Fitting a nanobody to a bacterial cytoplasmic protein

How does a binder cover a surface that mixes oily side chains, acidic groups and exposed backbone? Burying the first is favorable, but the other two need partners to replace the water they lose. This site on a bacterial cytoplasmic protein poses that problem to a nanobody.

Target: MVIYDPEYLQQAHRASIFHKTQIEQSDICGCFYCLGIFYPDGILEWTDQENSAGETAWCPLCAMDAVIGSASGFPVTDRGFLIQMNAKWFSSDDDDETDE

Starting binder: QWQLVESGGGLVQAGGSLRLSCTASGFTFSTFSMGWYRQTAGNEREWVAFIASGGIIRYADSVEGRFTISRDNAKNTVYLQMNSLKPEDTAVYYCAAIGAEYDIYPIPRYWGQGTPVTVSS

Folding the sequences together gives this model.
């Protein structure tokens, strides 16, 4: 399994917002919250439509704004990439509520 | 044989409330993302609300703060609580099953027959 550098994962996070054009140019998308991989055709709705910085997709499987398109150049179909992104940005400590 | 059956529509005065229900059968409801859509005559269906199988929720800007989507997996039912209703909320409301976990093409797949809502001024 490829181990991704923290700086690389931090750069990848920037591809998850204000990215409508990039998503529309992508062949495939990955979500680093639910680990889903899906065609961009499945993205039916966008947030931030009136935001001057662009529009942000939310995942059609889990509703999180954690979608990255393949046109970003990040390896969105590598589950190891999505798992490591998930670990960096969405630790499960809040869900456990016992690990304060 | 899948089925989605909406109920709870009707006539209500502006400022009033309605609660829509949609009961599913014939598929594993708890693994599907569910949505509510609405349609007026001569127009395309408009997305209203979304609830993922994991419970994360999204709303269209036009209804946020007034409408609440929820689900009860034990009853195979998704709800839409509509408060502070306006005449422009008048439409036929449809529930939809959008995608199950790991679906590579998560577009709306199953649709109900619709339940009419009329909001009078």
């Amino acid at each position: 399994m490829v181990i991704y550098d923290p700086e690389y994962l931090q750069q990848a996070h920037r591809a998850s917002i204000f990215h409508k054009t990039q998503i529309e140019q992508s062949d495939i998308c990955g979500c680093f919250y639910c680990l889903g991989i899906f065609y961009p055709d499945g993205i039916l709705e966008w947030t931030d439509q009136e935001n001057s910085a662009g529009e942000t997709a939310w995942c059609p499987l889990c509703a999180m704004d954690a979608v990255i398109g393949s046109a970003s150049g990040f390896p969105v179909t590598d589950r190891g990439f999505l798992i490591q992104m998930n670990a960096k940005w969405f630790s499960s400590d809040d869900d456990d509520e016992t690990d304060e | 044989q899948w089925q989605l059956v909406e109920s709870g529509g009707g006539l209500v005065q502006a400022g009033g409330s309605l609660r829509l229900s949609c009961t599913a059968s014939g598929f594993t409801f708890s693994t599907f993302s569910m949505g509510w859509y609405r349609q007026t005559a001569g127009n395309e269906r408009e997305w209203v609300a979304f609830i993922a199988s994991g419970g994360i929720i999204r709303y269209a800007d036009s209804v946020e703060g007034r409408f609440t989507i929820s689900r009860d997996n034990a009853k195979n039912t998704v709800y839409l609580q509509m408060n502070s209703l306006k005449p422009e909320d008048t439409a036929v409301y449809y529930c939809a099953a959008i995608g199950a976990e790991y679906d590579i093409y998560p577009i709306p797949r199953y649709w109900g027959q619709g339940t009419p809502v009329t909001v009078s001024s």

However believable, the structures and binding effects here are computed, not measured. Numbering is sequential along each chain, with no antibody scheme. Every replacement is made in the binder, starting from the best design so far, called the reference.

Problem: What follows from R to H at position 109, where the CDR3 arginine has no stable contact with the target?

Solution: Computed binding goes up, and this variant becomes the reference. Histidine also lacks a stable contact, while binder S33 moves its hydrogen bond from the backbone of target L61 to that of P60. The contacts do not explain the gain.

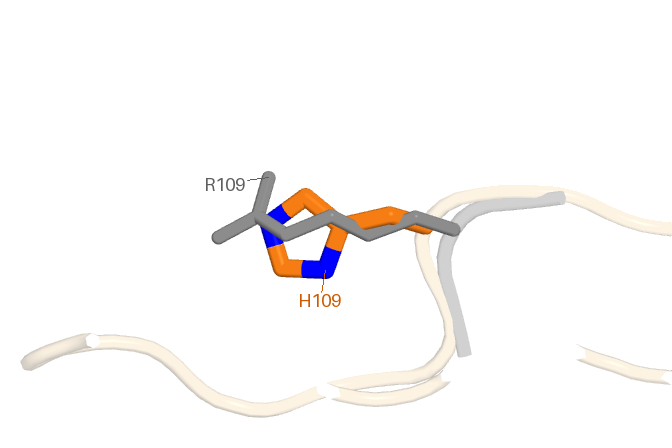
R to H at position 109, old side chain gray and new orange, with no target residue (blue in other close-ups) near enough to draw. Throughout, dashed lines are the polar contacts of just the one model drawn; the text follows the consensus of the predictions, so the two can differ.

Problem: What about S to M at position 33, Y to R at 105 and P to K at 106? The serine bonds to target P60, the tyrosine touches Y39 and D41, and the proline rests on F38, G42, P60 and L61.

Solution: The variant is superior by the score, and all three replacements carry forward. The binder shifts: M33 meets target P60 and A63, and K106 forms a salt bridge with D41. R105 lies against target I28, I37 and Y39, taking over binder I104's backbone bond to Y39. Binder Y37 gains a hydrogen bond to target E45. The new fit probably helps, but no single replacement can be credited.

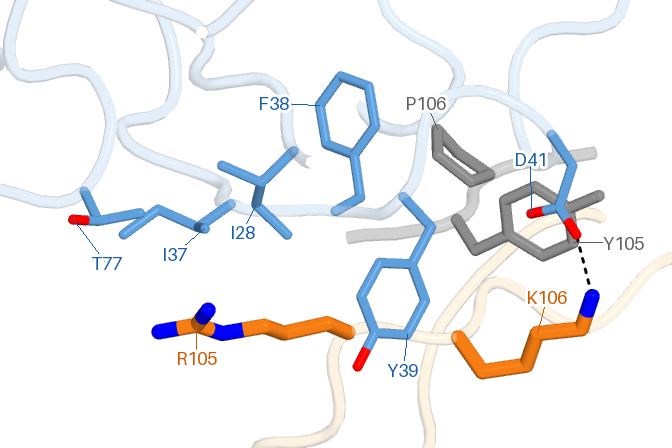
P to K at position 106 and Y to R at 105, old binder overlaid on the new pose, near target I37, Y39 and D41.

Problem: How do F to G at position 50, I to Y at 56 and I to N at 98 fare? The old residues touch target L44 and E45; Y33, A63 and M64; and L44 and P60, respectively.

Solution: Computed binding falls sharply. No reliable placement emerges, so new contacts are unknown. Losing nonpolar bulk at 50 and 98 may contribute.

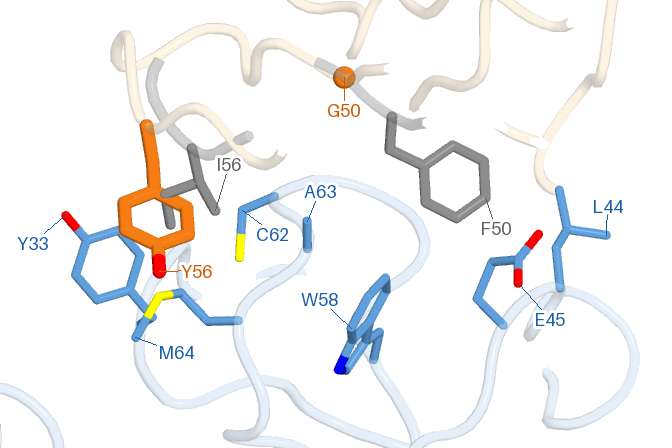
I to Y at position 56 and F to G at 50, near target Y33, E45, W58 and M64.

Problem: What does R to N at position 58 do? This CDR2 arginine lies against target W58 and hydrogen bonds to the A63 backbone.

Solution: The variant is far inferior by the score and cannot be placed with confidence. Asparagine is probably too short to both cover the ring and reach the backbone.

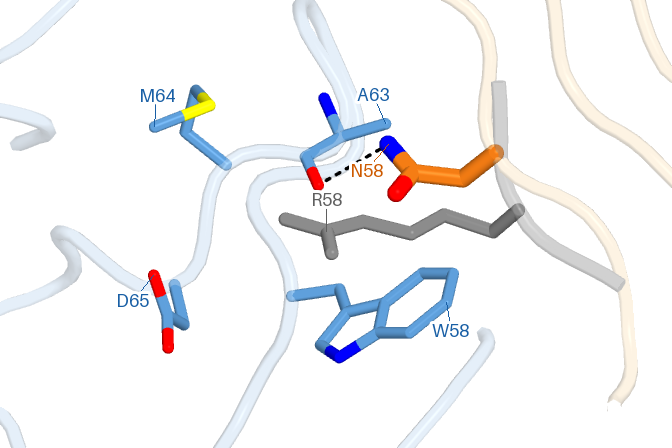
R to N at position 58, beside target W58 and A63.

Problem: What comes of R to G at position 58, I to L at 104 and I to P at 107? The arginine holds target W58 and A63, binder I104 grazes target I37, and I107 now covers target F38, G42, P60 and L61.

Solution: Computed binding drops steeply, leaving no trustworthy pose. Losing the arginine may suffice, though proline could also distort CDR3.

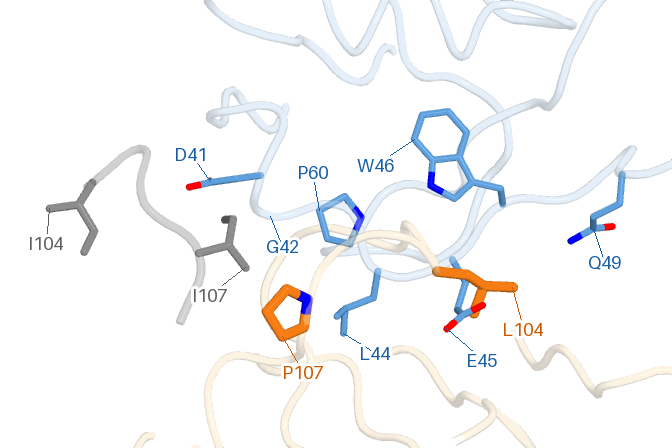
I to P at position 107 and I to L at 104, overlaid on the earlier pose near target G42, L44 and P60.

Problem: Does P to N at position 108 matter, when the proline now has no lasting target contact?

Solution: Computed binding rises, giving a new reference. Asparagine makes no lasting contact either, binder F50 leaves target L44, and K106 loses its salt bridge to target D41. These changes do not explain the gain, although altered loop flexibility might.

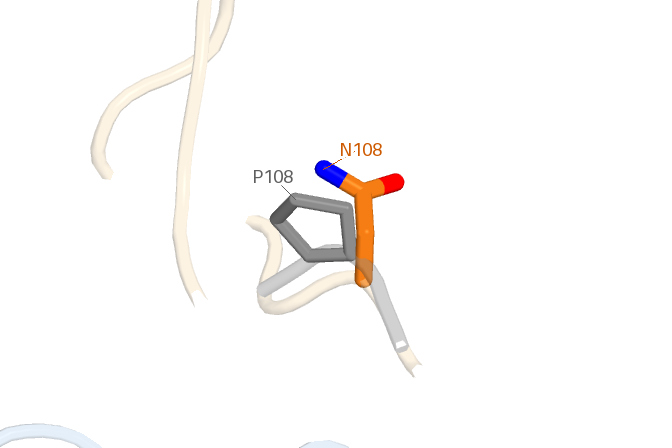
P to N at position 108, with no target residue close enough to show.

Problem: What happens with F to H at position 50, I to W at 98 and I to L at 107? These residues touch target E45 and W58; L44 and P60; and F38, G42, P60 and L61, respectively.

Solution: By the score, the variant is far inferior. Leucine keeps the same partners, but H50 loses target W58 and W98 loses P60. Binder H109, which by now reaches target G42 and L44, loses both. Poorer packing is a likely shared cause.

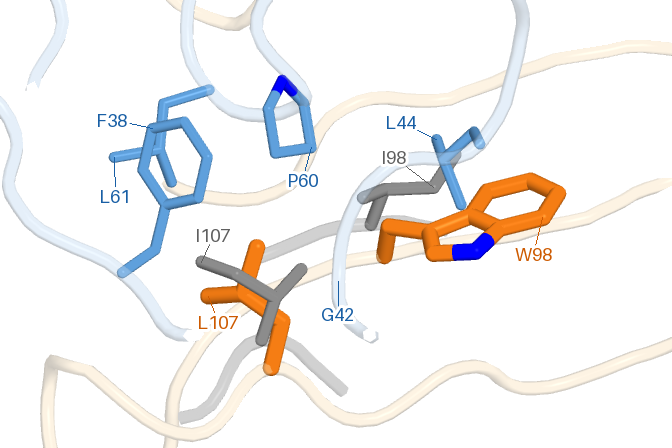
I to L at position 107 and I to W at 98, near target F38, L44 and P60.

Problem: How about M to N at position 33, R to Y at 105 and H to R at 109? Methionine touches target P60 and A63, arginine I37 and Y39, and histidine G42 and L44.

Solution: Computed binding goes down greatly. N33 bonds to the backbone of target P60 and L61, and Y105 adds I28 and F38, but R109 keeps only L44. Binder Y37 and F50 leave target E45. The lost hydrogen bonds to G42 and E45 may outweigh the additions.

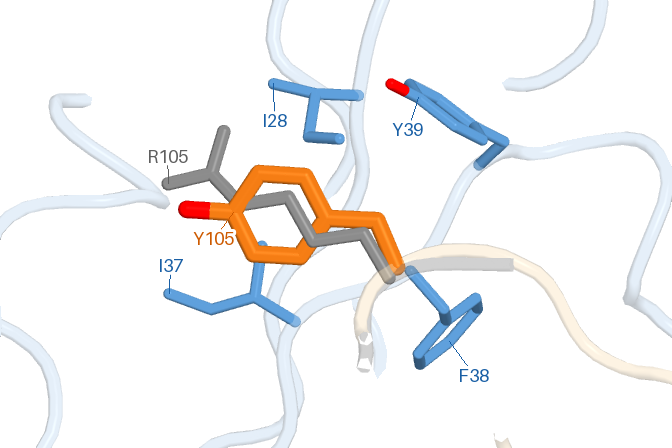
R to Y at position 105, beside target I28, I37, F38 and Y39.

Problem: What is the effect of I to T at position 56, where the CDR2 isoleucine contacts target Y33, A63 and M64?

Solution: Computed binding is about level, and the reference stays. Threonine retains only A63, suggesting that the other contacts add little.

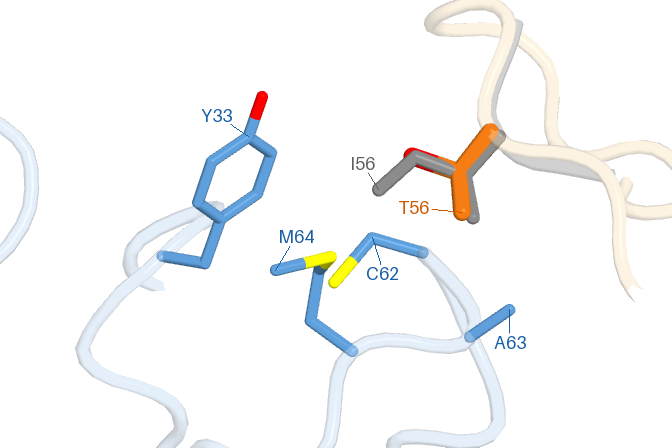
I to T at position 56, near target Y33, A63 and M64.

Problem: What does I to N at position 98 do alone? The isoleucine sits against target L44 and P60.

Solution: The variant is inferior by the score. Asparagine keeps L44 but loses P60, and binder H109 loses its bond to the target G42 backbone. A polar amide probably suits this oily patch less well.

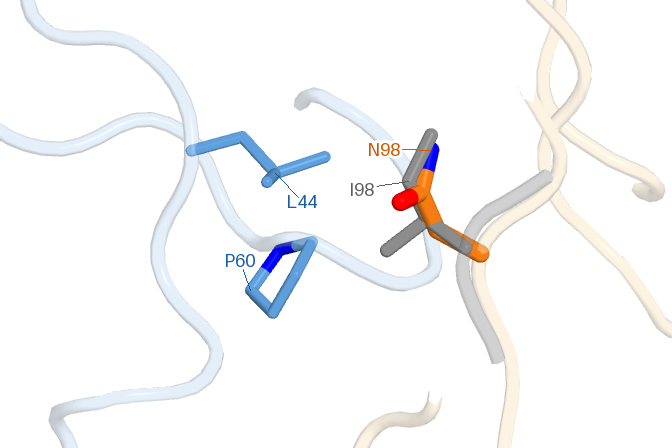
I to N at position 98, beside target L44 and P60.

Problem: Where do R to F at position 58, D to G at 103 and R to L at 105 lead? The old residues respectively hold target W58 and A63, brush Y39, and touch I37 and Y39.

Solution: Computed binding falls a long way. F58 touches target A63 and M64 but loses W58 and the hydrogen bond, and G103 has no stable partner. L105 adds target I28 and F38, and K106 regains its salt bridge. Given the earlier single replacement, losing R58 is the likeliest cause.

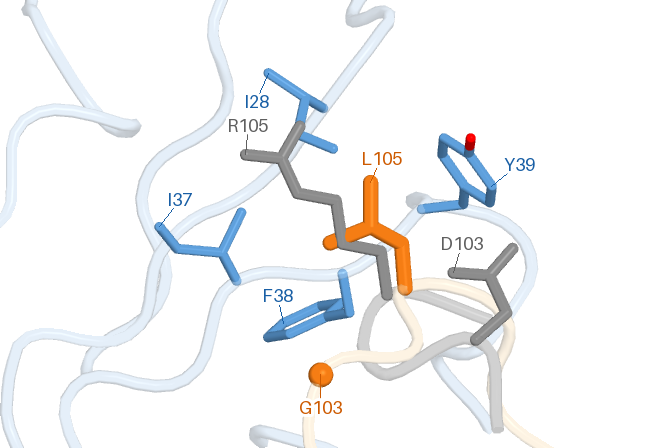
R to L at position 105 and D to G at 103, near target I37, F38 and Y39.

Problem: What about G to W at position 99, where glycine only skims target L61?

Solution: The result is far inferior by the score. Tryptophan still only skims L61. Binder M33 and A100 gain that leucine, but M33 leaves target A63 and binder Y37 leaves E45. The bulk seems to disturb its neighbors.

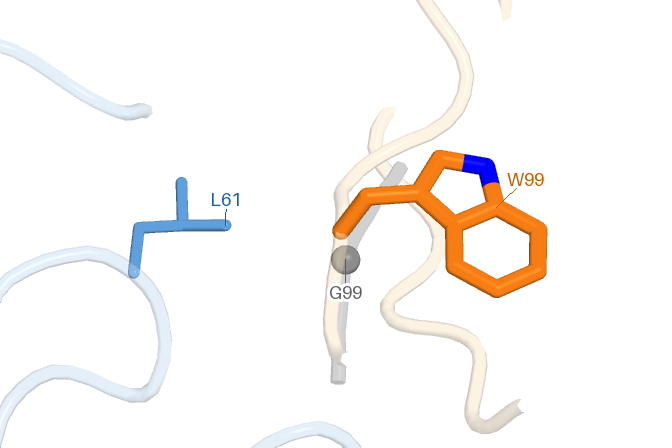
G to W at position 99, beside target L61.

Problem: How do G to E at position 99, R to Q at 105 and H to T at 109 compare? Glycine grazes target L61, arginine touches I37 and Y39, and histidine holds G42 and L44.

Solution: Computed binding is much lower. E99 finds no stable partner, Q105 moves its backbone bond from target Y39 to I37, and T109 merely brushes L44. Binder F50 also loses target W58, and I98 loses P60, suggesting a widely loosened interface.

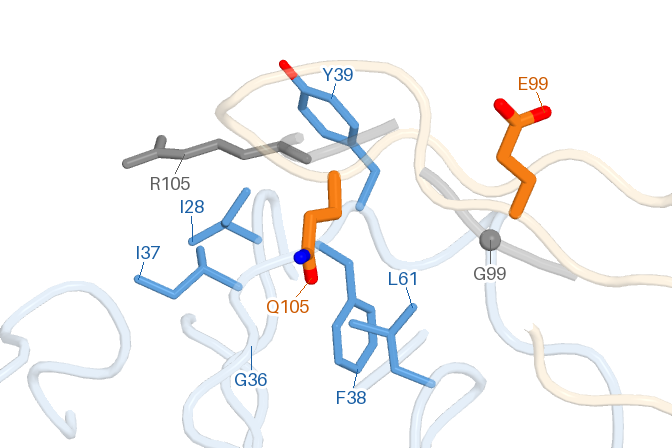
R to Q at position 105 and G to E at 99, near target I37, Y39 and L61.

Problem: What follows from R to F at position 105? Arginine lies on target I37 and Y39 and pairs with the Y39 backbone.

Solution: The two designs roughly tie by the score, so arginine stays. Phenylalanine preserves these interactions and adds target I28. Positive charge appears unnecessary here.

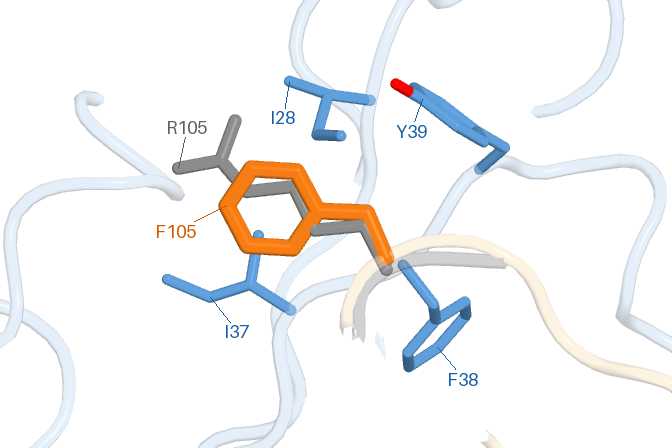
R to F at position 105, beside target I28, I37 and Y39.

Problem: What does F to E at position 50 bring, where the ring touches target E45 and W58?

Solution: Computed binding goes down sharply. Glutamate keeps W58 but loses E45, probably because like charges repel and the aromatic surface is gone.

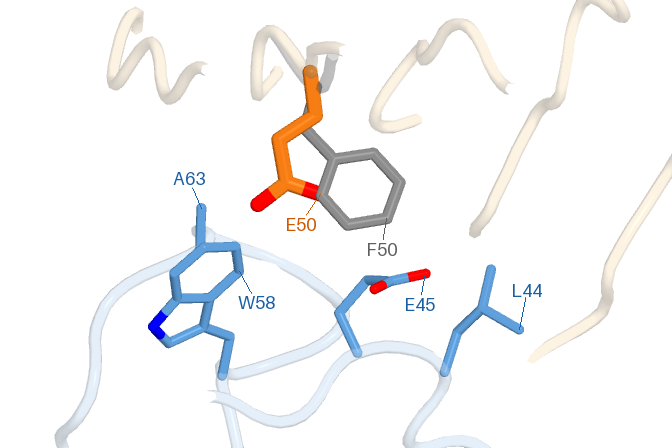
F to E at position 50, near target E45 and W58.

Problem: What comes of M to Y at position 33, A to I at 100 and I to K at 107? Methionine touches target P60 and A63, alanine grazes L61, and isoleucine covers F38, G42, P60 and L61.

Solution: The variant is far inferior by the score, with no dependable pose. Burying lysine in a nonpolar patch could be costly, but its effect is not isolated.

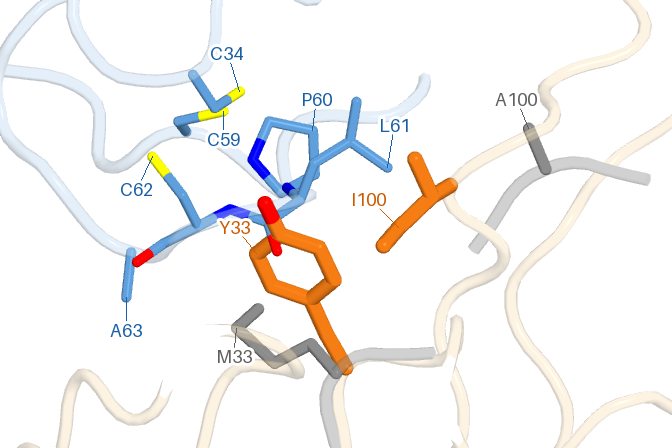
M to Y at position 33 and A to I at 100, overlaid on the earlier pose near target P60, L61 and A63.

The best design carries M33, R105, K106, N108 and H109. It is far superior to the start by the score, and its interface is predicted with confidence.

Final binder: QWQLVESGGGLVQAGGSLRLSCTASGFTFSTFMMGWYRQTAGNEREWVAFIASGGIIRYADSVEGRFTISRDNAKNTVYLQMNSLKPEDTAVYYCAAIGAEYDIRKINHYWGQGTPVTVSS

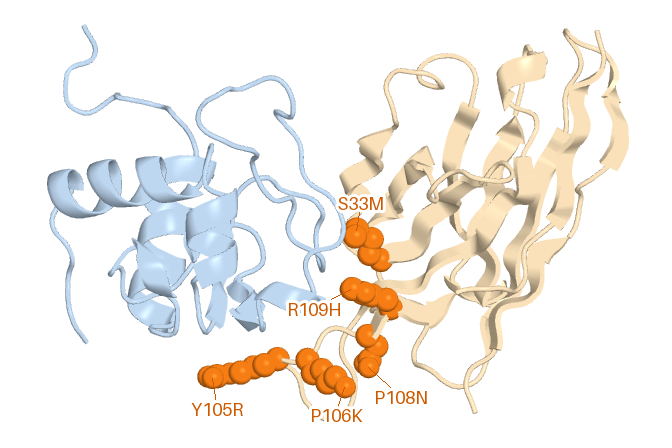
The final complex, target pale blue and binder pale orange, with side chains that differ from the start as orange spheres.

What does this target want? The predictions most clearly favor a long arginine at binder position 58 for target W58 and the A63 backbone, a nonpolar ring at 50 beside W58 and E45, and an aliphatic side chain at 98 against L44 and P60. They also prefer asparagine to proline at 108 and histidine to arginine at 109. Less directly, they support nonpolar M33 and I107 around target P60, and binder Y37 bonding to target E45.

Position 105 accepts arginine or phenylalanine with its backbone paired to target Y39, position 56 tolerates threonine, and the salt bridge to target D41 appears dispensable. The predictions disfavor an acid at 50, a short amide at 58 or 98, and great bulk at 99.